# Shaping a nanobody interface, one trial at a time

The target is a gammaproteobacterial protein containing a methylated-DNA-[protein]-cysteine S-methyltransferase DNA binding domain. The binder is a nanobody (VHH) of 113 residues.

Target sequence: MTTPEQNRERIWQVVYRIPEGKVASYGQVAQQAGIPNAARLVGNTLRNLPAGTSLPWHRVVNSQGKISHPLNAPSHKEQKQRLVSEGVIFNKEKIPRSHFFW

Starting nanobody: QVQLQESGGGLVQPGGSLRLSCAASGTIRPIILMGWYRQAPGKERELVASIALGGITYYAESVEGRFTISRDNVKNTLYLQMNSLKPEDTAMYYCRDILFDSWGQGTQVTVSS

Predicted complex (target, then binder):
Amino acid sequence: MTTPEQNRERIWQVVYRIPEGKVASYGQVAQQAGIPNAARLVGNTLRNLPAGTSLPWHRVVNSQGKISHPLNAPSHKEQKQRLVSEGVIFNKEKIPRSHFFW
Amino acid sequence: QVQLQESGGGLVQPGGSLRLSCAASGTIRPIILMGWYRQAPGKERELVASIALGGITYYAESVEGRFTISRDNVKNTLYLQMNSLKPEDTAMYYCRDILFDSWGQGTQVTVSS
């Protein structure tokens, strides 16, 4: 069993390795971090990132390939803008499987 | 603003060893996630290894078993022990504060007979 600090570090180690133009789901990140079935923990960890970090939280989406924030939320628009600038294509708010890193 | 200074590069024969150091200054806070990257001529910069403050490590497959990343949290210094060096390890090696995207200027490692 790993500590909460170790889990955050494992999640960080996975997320920063997602390359530009690629995405992963919260569940995929949890699996790669060695803490399967912890998608909610991944979401919470990314929500609580230290201020000013360059960790690419925007590259993490839900299992349907959609941004989890509500469509009209400022965070949804920011995440979509970052992904589009990296060459990610949305089809009716859904990211195709070809953009998934795992 | 953290400053990163690499040292320990050089010329070595295949099968040899080198130990790289990266001294961090300009901050009293612990650096949470540090890593070594390398860039060979004509290639993209790639991650070699990283280590978190609590000791969680990652190694690229190409170096696992040969390289060991470590850190001294009191000195705020990152190390890379490189053993069984191969010509394909030839590159400029960079230290990075990953979460805040700060880079050192690099140290050259050349593995050649």

The site has two parts. A helix of the target presents Q6, E9, R10, W12, Q13, Y16 and R17, mixing charged, polar and aromatic side chains, and a nearby loop offers G52, T53, S54 and L55. In the starting nanobody, CDR1, CDR2 and framework residue L47 meet the helix, while CDR3 spans target Y16 and the loop. Numbering is sequential along each chain and follows no antibody scheme.

All structures and binding changes here are computed by a predictive model, not measured. Each trial mutates the best design so far, called the baseline, and is compared with it.

## Trial 1: I32L

The I32L variant looks, in the prediction, like a far better binder than the starting design. Position 32, in CDR1, rests against target W12 both before and after. Leucine has the same volume as isoleucine but branches one carbon farther from the backbone, which may let it settle more comfortably against the indole ring. I32L enters the baseline.

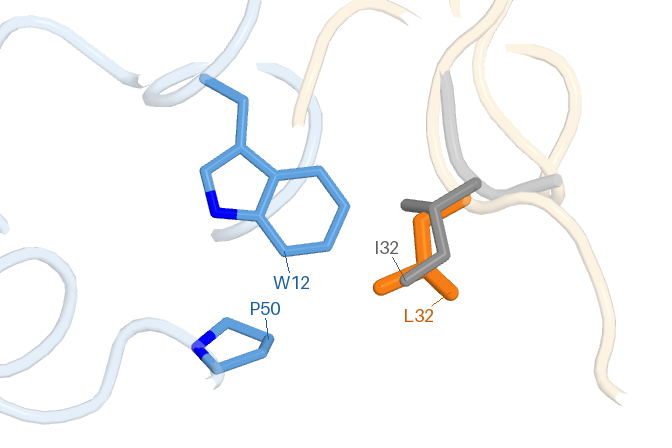
I32L beside target W12 and P50, with the old side chain in gray, the new one in orange and the target residues in blue. Throughout, dashed lines are the polar contacts of just the one model drawn; the discussion ignores those that don't recur across predictions.

## Trial 2: G54L

For G54L, we'd expect binding on par with the baseline's. The backbone of this CDR2 glycine hydrogen-bonds to target E9. Leucine keeps that bond and adds packing against target E5, Q6 and E9, while the backbone of binder L53 also bonds to E9. A hydrophobic side chain probably earns little among such polar partners. G54 stays.

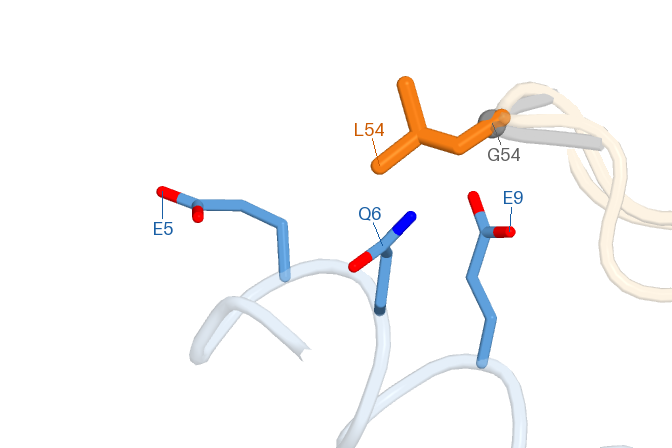
G54L with target E5, Q6 and E9.

## Trial 3: S50V

If S50V goes ahead, the baseline is predicted to be the better binder by far. S50, in CDR2, hydrogen-bonds to target Q13 and Y16 and lies against the Y16 ring. The valine variant cannot be placed reliably on the target, so its contacts are unknown. A reasonable inference is that this spot needs a small polar group, whereas valine is bulkier and has no hydroxyl. S50 stays.

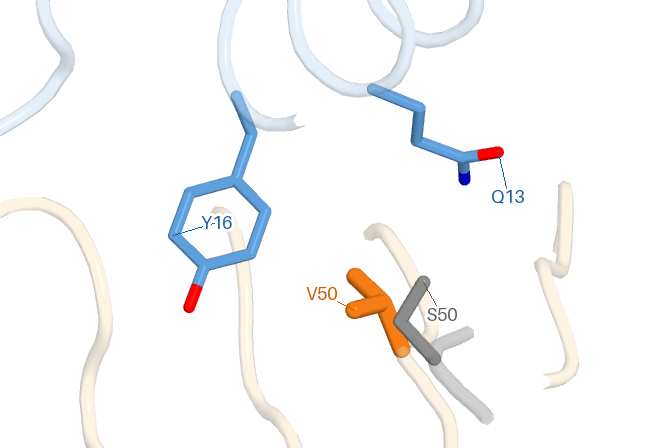
S50V with target Q13 and Y16.

## Trial 4: L53V/Y58F

In silico, L53V/Y58F should raise affinity for the target. Both positions are in CDR2. L53 only grazes target E9, and V53 is similarly peripheral, near E5 and E9. At position 58, phenylalanine drops the hydroxyl but keeps a ring against target R17, and aromatic faces generally suit arginine's flat, charged end. The contacts change too little to explain the gain or assign it to either mutation. Both join the baseline.

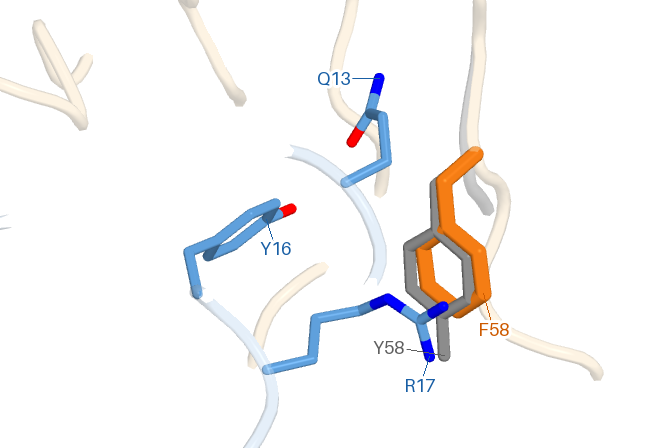
Y58F with target Q13, Y16 and R17.

## Trial 5: I51N/F58W

Predicted affinity after I51N/F58W is sharply reduced. Binder position 51 has only a glancing contact with target Q13 either way, and W58 still meets target R17. However, binder S50 loses its backbone hydrogen bond to Q13 and its packing against target Y16. The larger ring could displace CDR2, or asparagine could unsettle it; this trial cannot separate the two. Neither is kept.

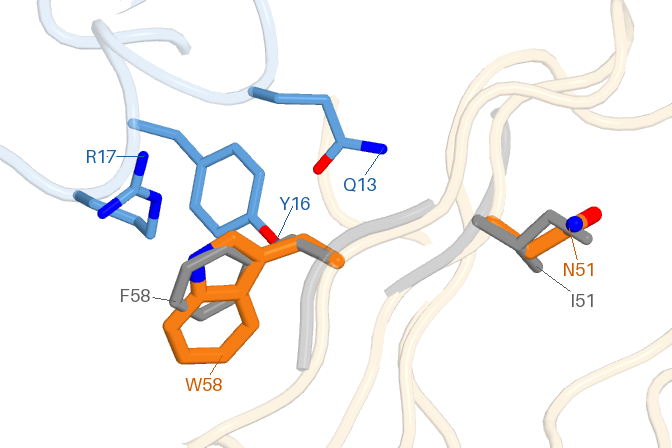
I51N/F58W with target Q13, Y16 and R17.

## Trial 6: L99M

As modelled, L99M looks like a better binder than the baseline. In CDR3, L99 contacts target T53 and L55 and pairs backbone to backbone with S54. Methionine preserves these interactions and also reaches target W12 and P50, while another backbone hydrogen bond shifts from S54 to T53. Elsewhere, binder L32 and F100 now touch P50, and binder A52 touches W12.

The longer, unbranched side chain seems to bridge the target's helix and loop, helping the surrounding surfaces close together. L99M is carried forward.

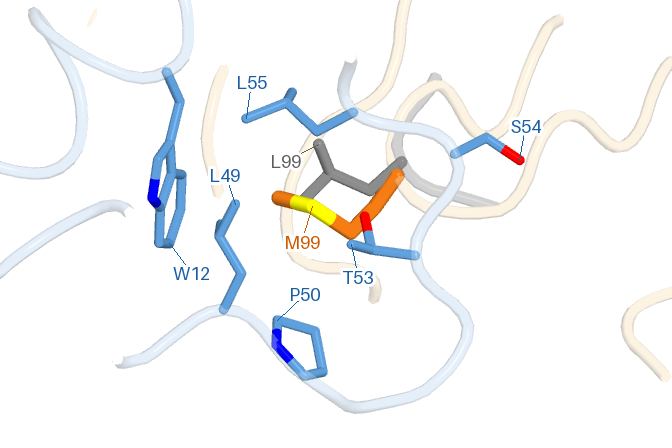
L99M with target W12, L49, P50, T53, S54 and L55.

## Trial 7: L32Y

For L32Y, we'd expect binding much like the baseline's. Tyrosine lies against target W12 and P50, as leucine does. Binder L33 gains contact with target Q13, while binder A52 loses W12. There appears to be room for a ring here, but no net benefit. L32 stays.

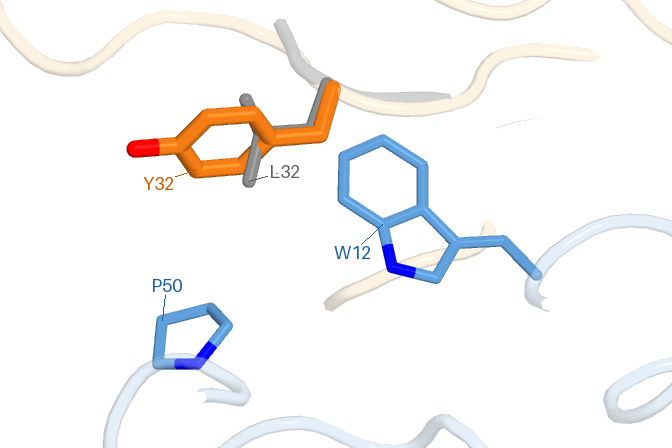
L32Y with target W12 and P50.

## Trial 8: I98A

If I98A is made, the baseline is expected to remain the better binder. I98, in CDR3, leans on target Y16. Alanine still touches that ring and adds a backbone hydrogen bond to target S54, but Y16 changes partners: it bonds to binder Y37 and R96 and loses its hydrogen bond and packing with binder S50. Isoleucine's bulk may help hold Y16 against S50. I98 stays.

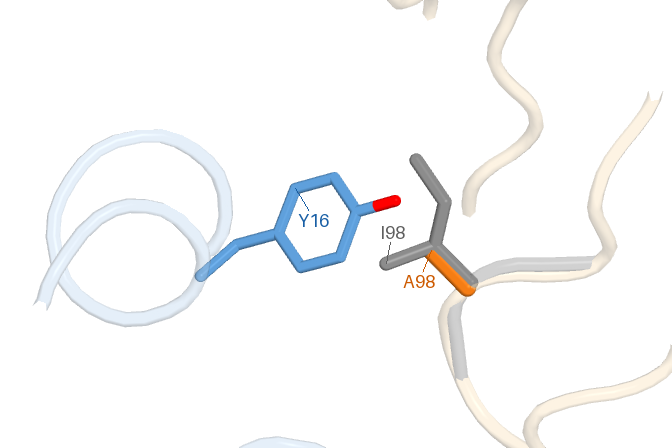
I98A with target Y16.

## Trial 9: G54A

In silico, G54A should leave affinity about where it is. The backbone hydrogen bond to target E9 persists, and the methyl group finds no new partner. As with leucine earlier, the useful interaction seems to belong to the main chain. The baseline keeps glycine.

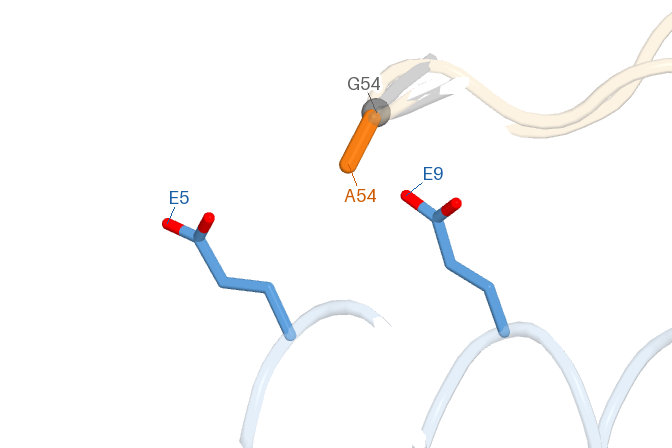
G54A with target E5 and E9.

## Trial 10: G54L/I56V

Computed affinity after G54L/I56V is essentially unchanged. L54 adds contact with target E5 and E9. V56, also in CDR2, retains isoleucine's packing against target Q6, E9 and R10 and its backbone hydrogen bonds to E9 and Q13. Binder G55 loses its backbone bond to E9. The effects may be small or may cancel, and neither mutation is adopted.

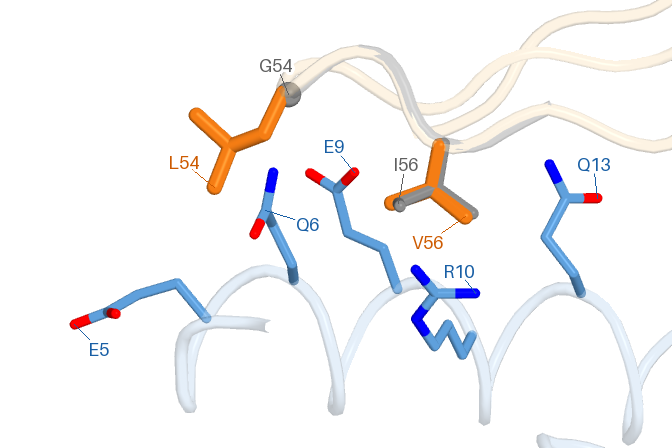
G54L/I56V with target E5, Q6, E9, R10 and Q13.

## Trial 11: F58R

The F58R variant is predicted to be a worse binder than the baseline. Arginine contacts target Q13 and R17, but puts a positive charge beside R17 in place of a neutral ring. Binder L47 also loses contact with R17, and binder S50 loses its backbone bond to Q13. Charge repulsion is a plausible cause of the disturbance. F58 stays.

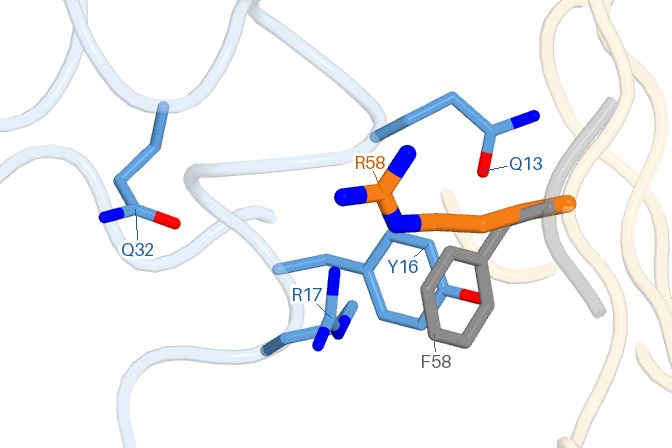
F58R with target Q13, Y16, R17 and Q32.

## Trial 12: V53H

For V53H, we'd expect binding comparable to the baseline's. Valine only brushes target E9, and histidine makes equally light contact with E5 and E9. Binder L33 picks up target Q13, with no evident benefit. Position 53 probably lies too near the rim for this swap to matter. V53 stays.

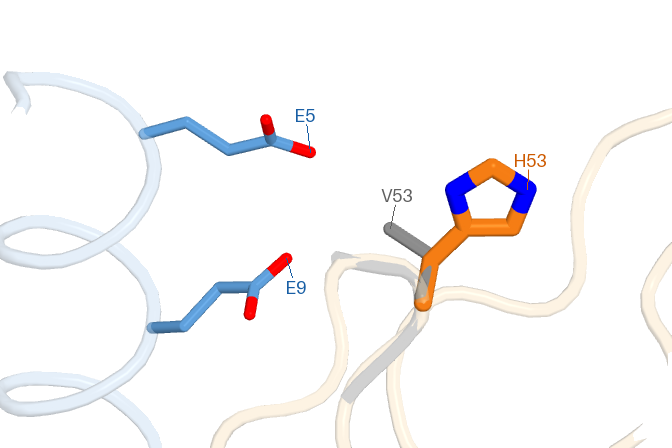
V53H with target E5 and E9.

## Trial 13: G54S/F100Y

If G54S/F100Y goes ahead, the baseline is predicted to bind better than the variant. The new serine adds a side-chain hydrogen bond to target E9. In CDR3, Y100 bonds to the backbone of target A51 and keeps G52 and T53, but gives up phenylalanine's contact with P50.

Binder L33, F58 and M99 gain interactions. Against that, binder S50 loses its backbone bond to target Q13 and its packing with Y16, and binder A52 parts from target W12. New hydrogen bonds must pay for displacing water, and here they may also shift the fit. Neither mutation is tested alone, and both are dropped.

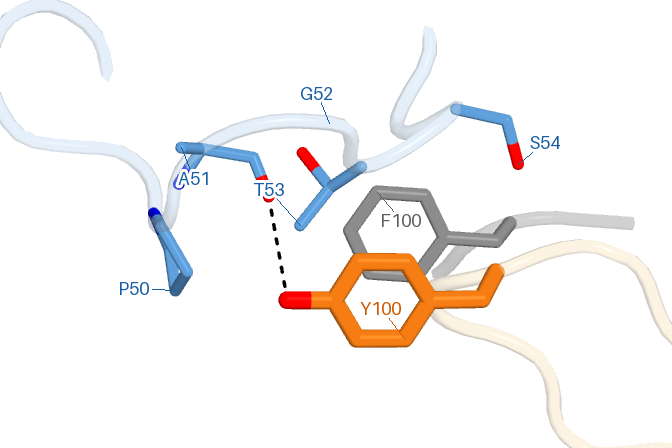
F100Y with target P50, A51, G52, T53 and S54.

## Trial 14: I56R

In silico, I56R should lower affinity. Arginine keeps the backbone bonds to target E9 and Q13, but loses contact with Q6 and brings its charge close to R10. Binder S50 and G55 lose backbone bonds to the helix, and binder A52 loses target W12. Although E9 might seem an inviting partner, repulsion from R10 and poorer packing probably prevail. I56 stays.

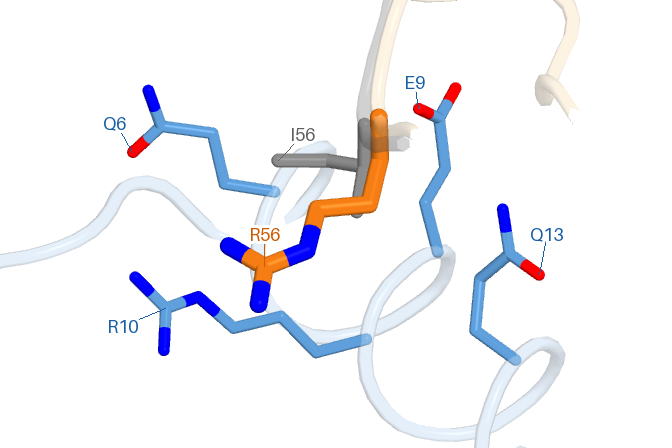
I56R with target Q6, E9, R10 and Q13.

## Trial 15: I51Q

Predicted affinity after I51Q is about the same. Like isoleucine, glutamine hardly reaches target Q13. Tolerance of a polar residue here points toward F58W as the problem in trial 5, although asparagine is shorter than glutamine and could behave differently. I51 stays.

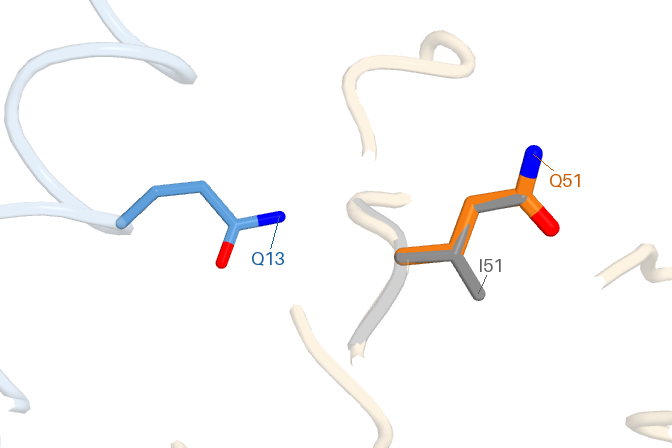
I51Q with target Q13.

## Trial 16: I56V

As modelled, I56V looks like neither a better nor a worse binder than the baseline. Valine still covers target Q6, E9 and R10 and keeps the backbone bonds to E9 and Q13, while binder M99 gains contact with target L49. In agreement with trial 10, isoleucine's extra carbon seems dispensable. The baseline is unchanged.

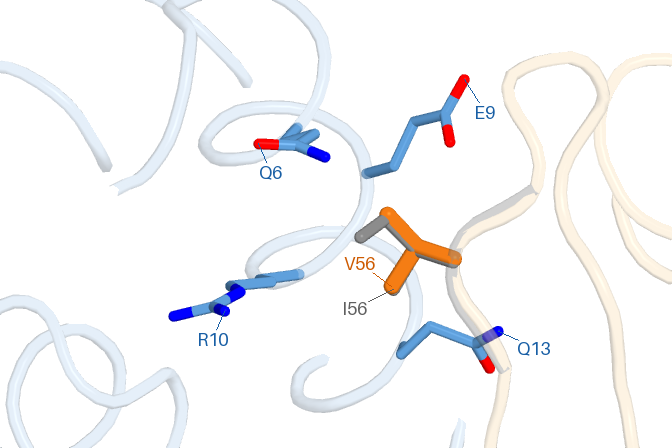
I56V with target Q6, E9, R10 and Q13.

## What this target wants from a binder

The best design is the one from trial 6, carrying I32L/L53V/Y58F/L99M. It is predicted to bind far better than the starting nanobody, with a confidently modelled interface.

Final nanobody: QVQLQESGGGLVQPGGSLRLSCAASGTIRPILLMGWYRQAPGKERELVASIAVGGITFYAESVEGRFTISRDNVKNTLYLQMNSLKPEDTAMYYCRDIMFDSWGQGTQVTVSS

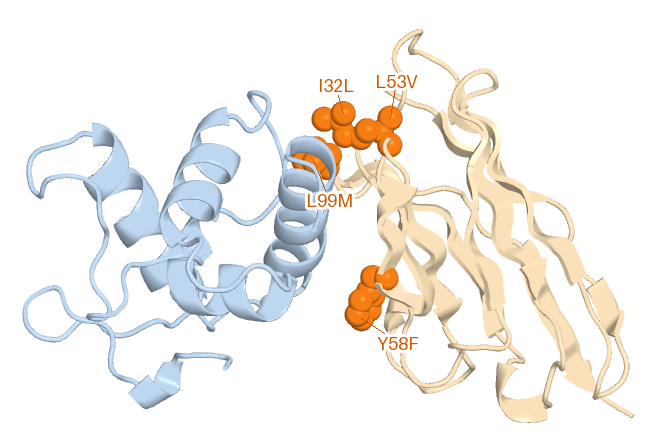
The final complex, with the target in pale blue, the binder in pale orange and the side chains that differ from the start as orange spheres.

Around target W12 and the neighboring loop, the predictions favor well-fitted hydrophobic side chains on the binder: leucine or tyrosine over isoleucine at 32, and flexible methionine at 99, with F100 lying along the loop.

Along the helix, they favor a small hydrogen-bonding serine at binder position 50 for target Q13 and Y16, with the bulk of binder I98 also against Y16. Phenylalanine at 58 suits target R17, and isoleucine or valine at 56 suits target Q6, E9 and R10. The CDR2 backbone supplies hydrogen bonds to E9, while binder positions 51, 53 and 54 tolerate the single mutations tried without gaining from them.

The predictions disfavor valine at 50, alanine at 98, and arginine at 56 or 58, where it faces a target arginine. They also disfavor the pairs I51N/F58W and G54S/F100Y. Every variant predicted to bind worse either replaces binder S50 or loses some of its interactions, so preserving that arrangement appears more valuable than adding contacts at the rim.